Q: A loop phenylalanine sits amid a hydrophobic patch on this target, a NusG-like N-terminal domain-containing protein. What suits such a site?

The target: MEWFAVYTRPRQERVAREHLQRQGFDCFLPLAENPYQKLRRQKLRAEPLFPRYLFLQAEPGRQNLAVVRSTRGAVDLVRTGCSLLQVDAGVIQALRSRQDDATGLIRLAPDPVRVGDRVQVFTGPLAGLEGVLAERCGETRAMLMLGLLGRSTLVEVDALALKRAV

The starting 82-residue minibinder: MSDEKLEKLFEKFEKAKTIEEAIEISKEIVKELKEKDKKGFYNFLLDAGFSRLLLYFKEEGLSLEEFKDIFKYMIYFIKNLQ

Co-folded model of the target and the binder:
Amino acid sequence: MEWFAVYTRPRQERVAREHLQRQGFDCFLPLAENPYQKLRRQKLRAEPLFPRYLFLQAEPGRQNLAVVRSTRGAVDLVRTGCSLLQVDAGVIQALRSRQDDATGLIRLAPDPVRVGDRVQVFTGPLAGLEGVLAERCGETRAMLMLGLLGRSTLVEVDALALKRAV
Amino acid sequence: MSDEKLEKLFEKFEKAKTIEEAIEISKEIVKELKEKDKKGFYNFLLDAGFSRLLLYFKEEGLSLEEFKDIFKYMIYFIKNLQ
Repeated sequence: MEWFAVYTRPRQERVAREHLQRQGFDCFLPLAENPYQKLRRQKLRAEPLFPRYLFLQAEPGRQNLAVVRSTRGAVDLVRTGCSLLQVDAGVIQALRSRQDDATGLIRLAPDPVRVGDRVQVFTGPLAGLEGVLAERCGETRAMLMLGLLGRSTLVEVDALALKRAV
Repeated sequence: MSDEKLEKLFEKFEKAKTIEEAIEISKEIVKELKEKDKKGFYNFLLDAGFSRLLLYFKEEGLSLEEFKDIFKYMIYFIKNLQ
């Protein structure tokens, strides 16, 4: 079983998912609220994280993937060169792990971090590093205070790589 | 290293004074990120996420600060899927 991307008609991602599921494919349509879509007095609403795309799990040797092209709402599977674009199962799992259990919506950003919070670097060369957020230096830089060997040490990290630790 | 070029582009992006300038710099950033990944699905995610942002700008009329914030979130989000 492998994951693929389906290109859909505009705003027919849910239609395509429904019809592909009726044909026996396992589908994943990641939905999110955009926190910056405070939209000139509109309510935030669930929308596709990747507009015009959804993910489809299939076994190419045993399932006829050509039916995607004739499925309502769908245009075709996404290709890279002559081959179908395969989506890493780890990416699908990462998206699912960000789903809120109550709403099913993908969280686009970690909870906001504040000076004084315990934080973890979750990506980049300093991934796994934990400490206390001492200072934010604009949008891209932050100072993380560590307790190494009984000493307080400040380390500059990418502010975009931080999440609140528990 | 291309990491230094990318950091310089992000600094230039943060200093952009118009949304047109920010869009052009963001295109350069996406291009640089895609050149680092020679296999396709992260390039696909970058293209899909950037297309999402440009669609929001076209439909909603994003301010310069809204565009900058959303672009940074999309880059951050995609990097965290790796």

A: All structures here are modelled, and each verdict on binding is a prediction from the modelled interface, not a measurement. Every step mutates the template, meaning the best design so far.

Q: What comes of Glu7 to Gln, Lys79 to Met and Asn80 to Gly?

A: Predicted binding is about the same, so the template stays. Gln7 in helix 1 picks up target Pro125, and Met79 in helix 4 reaches target Thr123, while Gly80 nearly lets go of target Phe122.

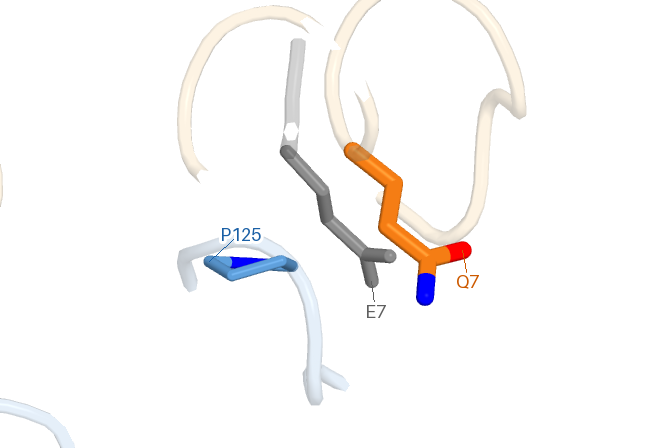
Glu7 to Gln beside target Pro125, with the old side chain gray, the new one orange and the target blue. Each close-up shows one of several predicted models, with close polar atoms joined by dashes; only those that persist from model to model count as bonds in the text.

Q: And Tyr56 to Lys, Lys72 to Arg and Tyr73 to Arg?

A: Again the prediction is level, and none is kept. The binder shifts, and Lys56 in helix 3 replaces tyrosine's packing and hydrogen bond to target Glu47 with a salt bridge. Both new arginines only graze the target.

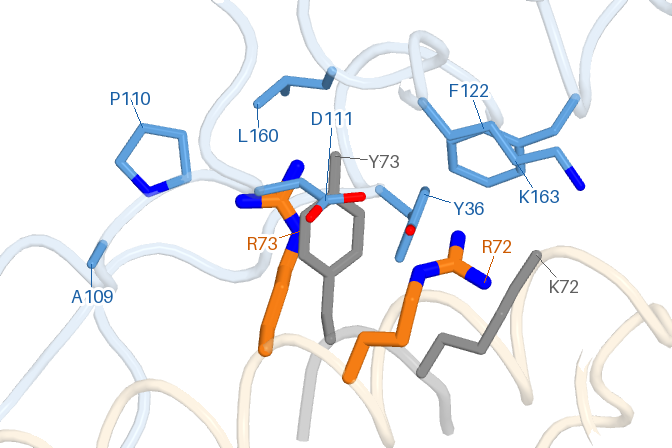
Tyr73 to Arg and Lys72 to Arg near target Ala109, Asp111 and Phe122.

Q: What about Arg52 to Glu, Glu60 to Lys and Tyr73 to Asn?

A: This variant is predicted to bind worse and is dropped. It has no reliable placement to inspect. Arg52 in the template hydrogen-bonds to the backbone of target Leu49, so reversing its charge may hurt, though the mutations aren't separated.

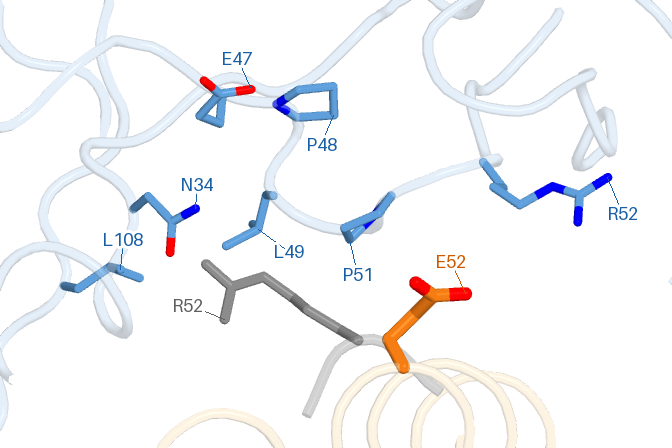
Arg52 to Glu near target Glu47, Leu49 and Pro51.

Q: Tyr56 to His, Tyr73 to Gln and Lys79 to Met?

A: The trio is predicted to bind better and becomes the template. In a shifted pose, His56 keeps the hydrogen bond to target Glu47 and lies against target Asn34 and Pro35. Gln73 gives up packing on target Ala109, and Met79 has no lasting contact. The compact polar ring may suit this loop, but the credit is shared.

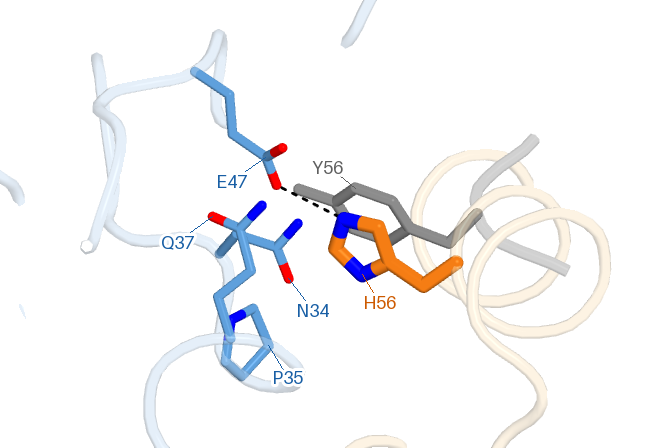
Tyr56 to His among target Asn34, Pro35 and Glu47.

Q: How does Ala48 to Leu fare?

A: It is predicted to bind far worse, so alanine stays. Ala48 in helix 3 nestles against target Phe50, that loop phenylalanine, and Tyr53. The leucine variant cannot be placed with confidence, which suggests there is little spare room.

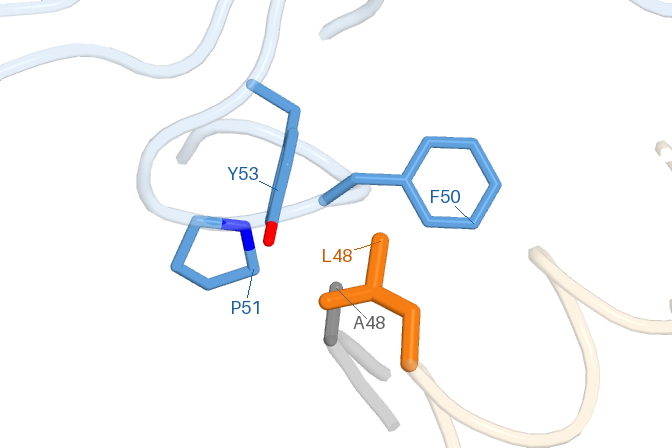
Ala48 to Leu beside target Phe50 and Tyr53.

Q: And Gly40 to Asp?

A: Predicted binding improves, and the mutation is kept. Where glycine has no steady partner, Asp40 in helix 3 touches and hydrogen-bonds to target Thr80. A carboxylate is a good hydrogen-bond acceptor, which plausibly explains the gain.

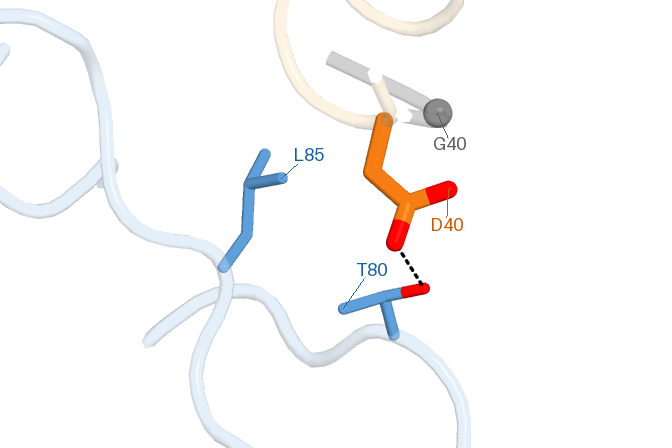
Gly40 to Asp near target Thr80 and Leu85.

Q: What do Glu7 to Gln and Phe41 to Tyr do?

A: Together they give a new template, predicted to bind better. Binder position 7 still meets target Pro125, and position 41 still covers target Val87, Asp88 and Val91. Binder Ile78 gains contact with target Phe50, but the mutated residues' own contacts don't explain the result.

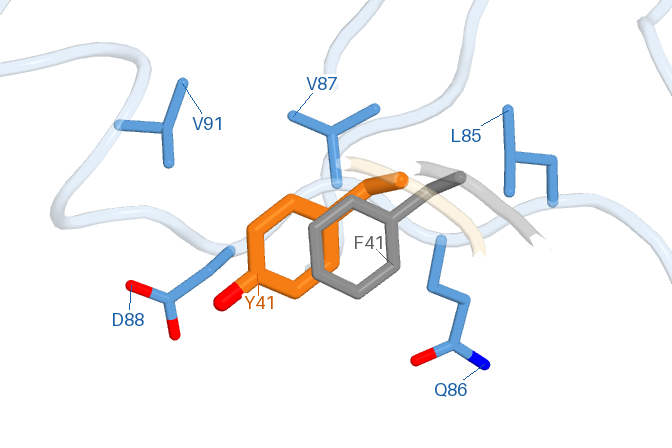
Phe41 to Tyr beside target Val87, Asp88 and Val91.

Q: Gln7 to Arg with Ala48 to Pro?

A: Far worse binding is predicted, and both are discarded. No dependable pose emerges. Proline probably distorts helix 3 where it meets target Phe50, although arginine near target Pro125 could contribute.

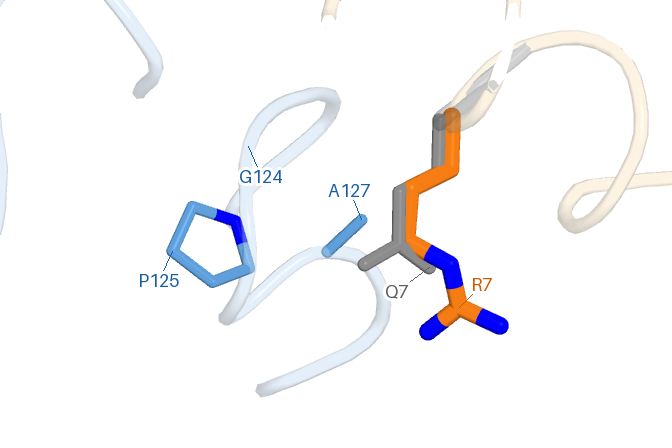
Gln7 to Arg, laid onto the earlier design's pose, near target Gly124 and Pro125.

Q: Phe10 to Tyr with Phe44 to Trp?

A: This pair is also predicted to bind far worse, so the template holds. Tyr10 gains a hydrogen bond to target Thr123 but leaves target Phe122. Trp44 stays against target Ala5, Tyr53, Phe55 and Leu85 while losing Val78, so the bigger ring may fit that pocket poorly.

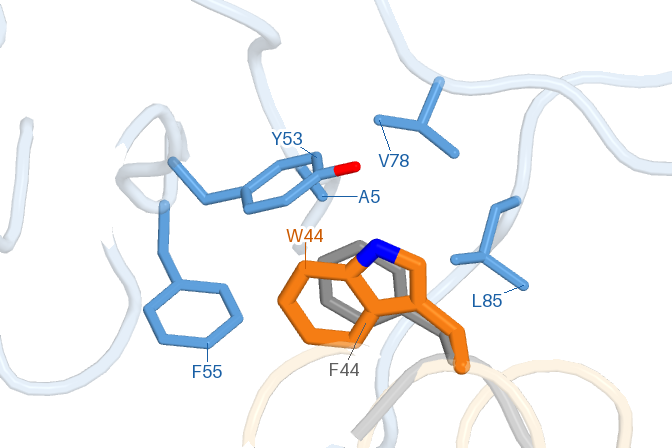
Phe44 to Trp among target Ala5, Tyr53, Phe55, Val78 and Leu85.

Q: What follows from Tyr41 to His, Tyr42 to Met, Ile70 to Ala and Asn80 to Gly?

A: The design is predicted to bind better, and all four carry forward. His41 keeps target Val87 and Asp88 but releases Val91, which binder Met42 brushes. Ala70 still meets target Tyr36, and Gly80 loses a backbone hydrogen bond to target Arg98. Elsewhere, binder Glu60 gains one to the backbone of target Lys38. No single cause stands out.

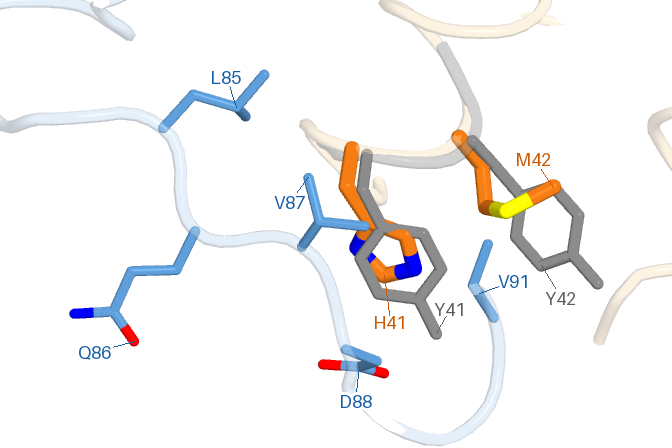
Tyr41 to His and Tyr42 to Met near target Val87, Asp88 and Val91.

Q: How about Leu6 to Phe, Met42 to Phe, Tyr76 to Lys and Gly80 to Phe?

A: The prediction hardly moves, and the template stands. Phe6 gains packing on target Thr140 and Leu160, as does Phe80 on target Arg98. Lys76, however, loses tyrosine's hydrogen bond to target Asp158 and sits near the like charge of target Arg136. Gains and losses may cancel.

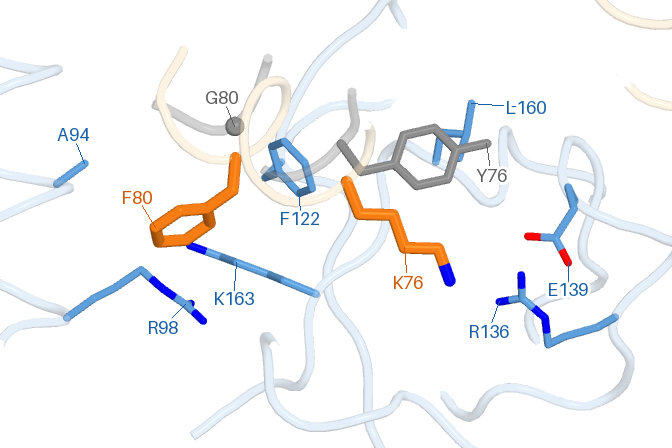
Tyr76 to Lys and Gly80 to Phe near target Arg98, Arg136 and Leu160.

Q: Leu6 to Val, Leu45 to Phe and Arg52 to Met?

A: That combination is predicted to bind worse and is set aside. Val6 makes no steady contact, while Phe45 adds target Val87 and Val91. Met52 preserves packing on target Leu49 and Pro51, but loses arginine's salt bridge to target Glu47 and hydrogen bond to the backbone of target Glu33. Those polar losses are a likely cost.

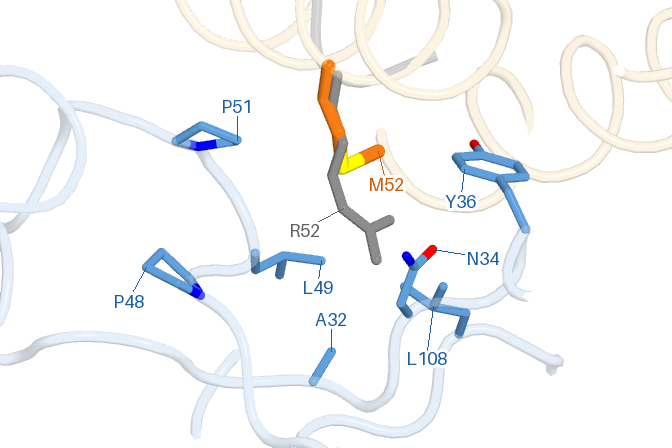
Arg52 to Met beside target Leu49 and Pro51.

Q: And Asp40 to Val, Glu59 to Asn, Gln73 to Phe and Leu81 to Arg?

A: Predicted binding is far worse, so none survives. Without a trustworthy pose, the reasons are inferred: valine cannot keep the side-chain hydrogen bond to target Thr80, and arginine brings charge where Leu81 rests on the target's hydrophobic Val91, Ala94 and Leu95.

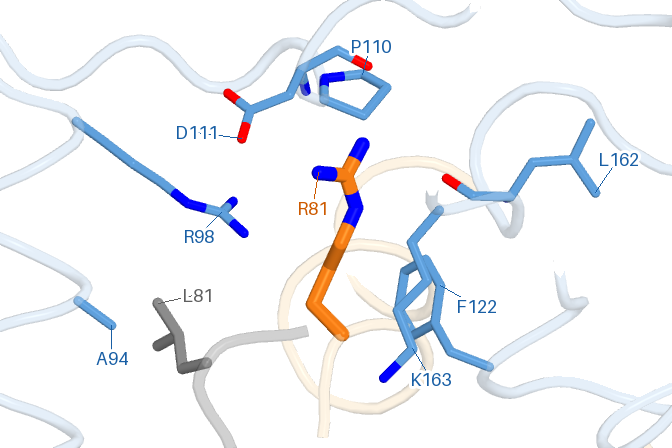
Leu81 to Arg, laid onto the earlier design's pose, near target Ala94 and Arg98.

Q: What happens with Glu66 to Asn and Gln73 to Leu?

A: Comparable binding is predicted, leaving the template unchanged. Asn66 in helix 4 forfeits a salt bridge to target Lys38, and Leu73 touches target Leu108 just as glutamine does. Either the bridge matters little or leucine may compensate.

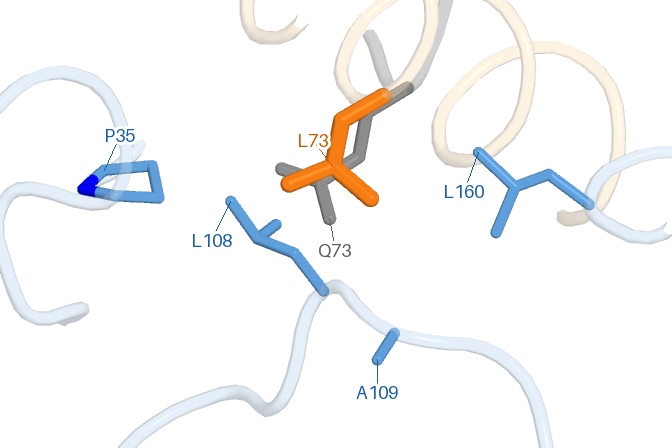
Gln73 to Leu near target Leu108 and Ala109.

Q: Phe10 to Leu, Phe13 to Leu and Lys36 to Met?

A: This step yields a design predicted to bind better, which becomes the template. Leu10 in helix 1 keeps target Pro125 but drops Gly124. Binder positions 13 and 36 have no steady target contact before or after, so the contacts leave the gain unexplained.

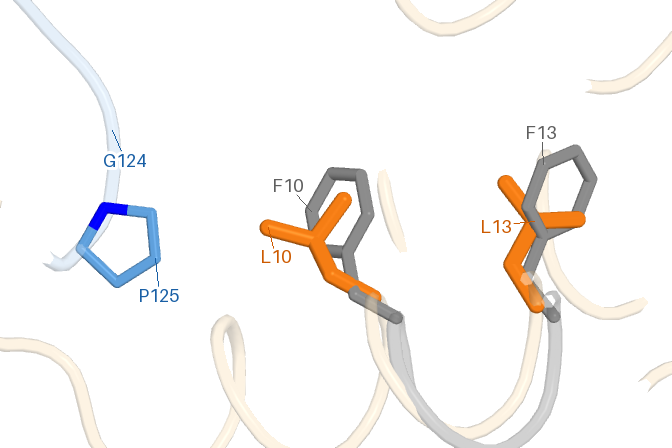
Phe10 to Leu and Phe13 to Leu, with target Gly124 and Pro125.

Q: What about Glu14 to Lys?

A: It is predicted to bind about equally well and isn't adopted. Neither side chain at this helix 1 position engages the target steadily.

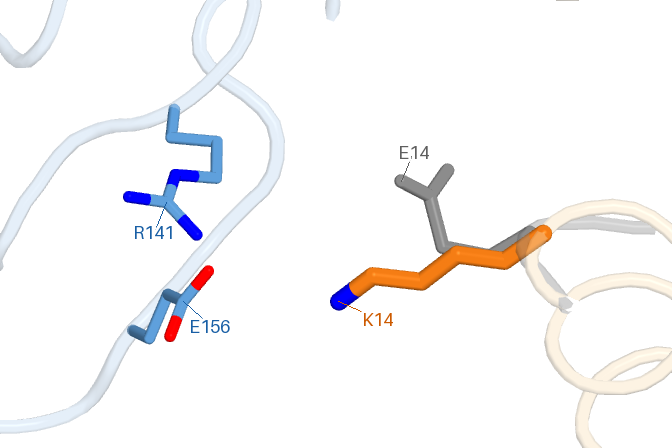
Glu14 to Lys, with target Arg141 and Glu156.

Q: And Glu14 to Asp?

A: The prediction is again level, so glutamate stays. Asp14 also lacks a partner, though binder Glu60 loses its hydrogen bond to target Lys38. Position 14 seems indifferent to the sign of its charge.

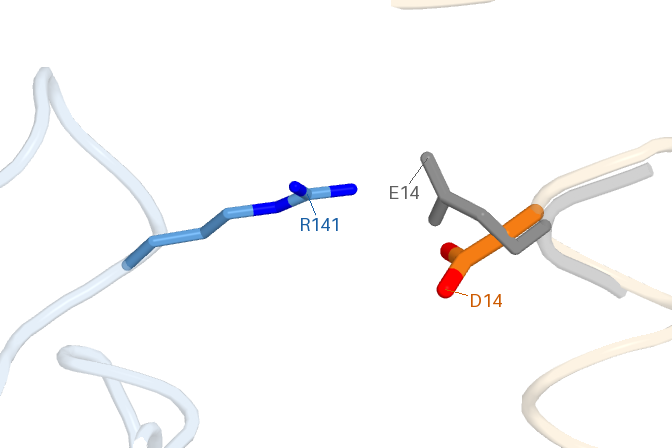
Glu14 to Asp, with target Arg141.

Q: Which design is best overall?

A: The template that gains Leu10, Leu13 and Met36, which is predicted to bind far better than the start. It also carries Gln7, Asp40, His41, Met42, His56, Ala70, Gln73, Met79 and Gly80, and its interface is modelled with confidence.

Its sequence: MSDEKLQKLLEKLEKAKTIEEAIEISKEIVKELKEMDKKDHMNFLLDAGFSRLLLHFKEEGLSLEEFKDAFKQMIYFIMGLQ

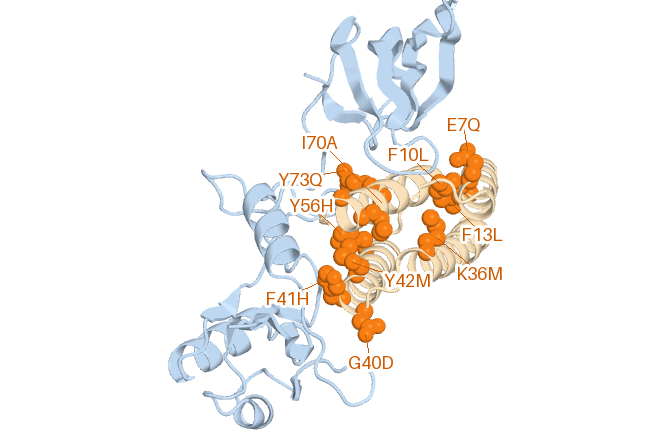
The final complex, target pale blue and binder pale orange, with side chains that differ from the start as orange spheres.

Q: So what does this target want from a binder?

A: The predictions favor a closely fitted hydrophobic center on helices 3 and 4. Binder Phe44 fills the pocket by target Tyr53 and Val78, Leu45 and a small Ala48 cover target Phe50, and Phe77 and Leu81 meet target Leu95.

Around that center they favor polar partners: Asp40 for target Thr80, and Arg52 and His56 for target Glu47. Tyr76 also pairs with target Asp158, though it may be replaceable.

They argue most directly against bulk at binder position 48. On the less certain evidence of combined mutations, they also disfavor proline there, tryptophan at 44, losing Arg52, and a charged side chain at 81.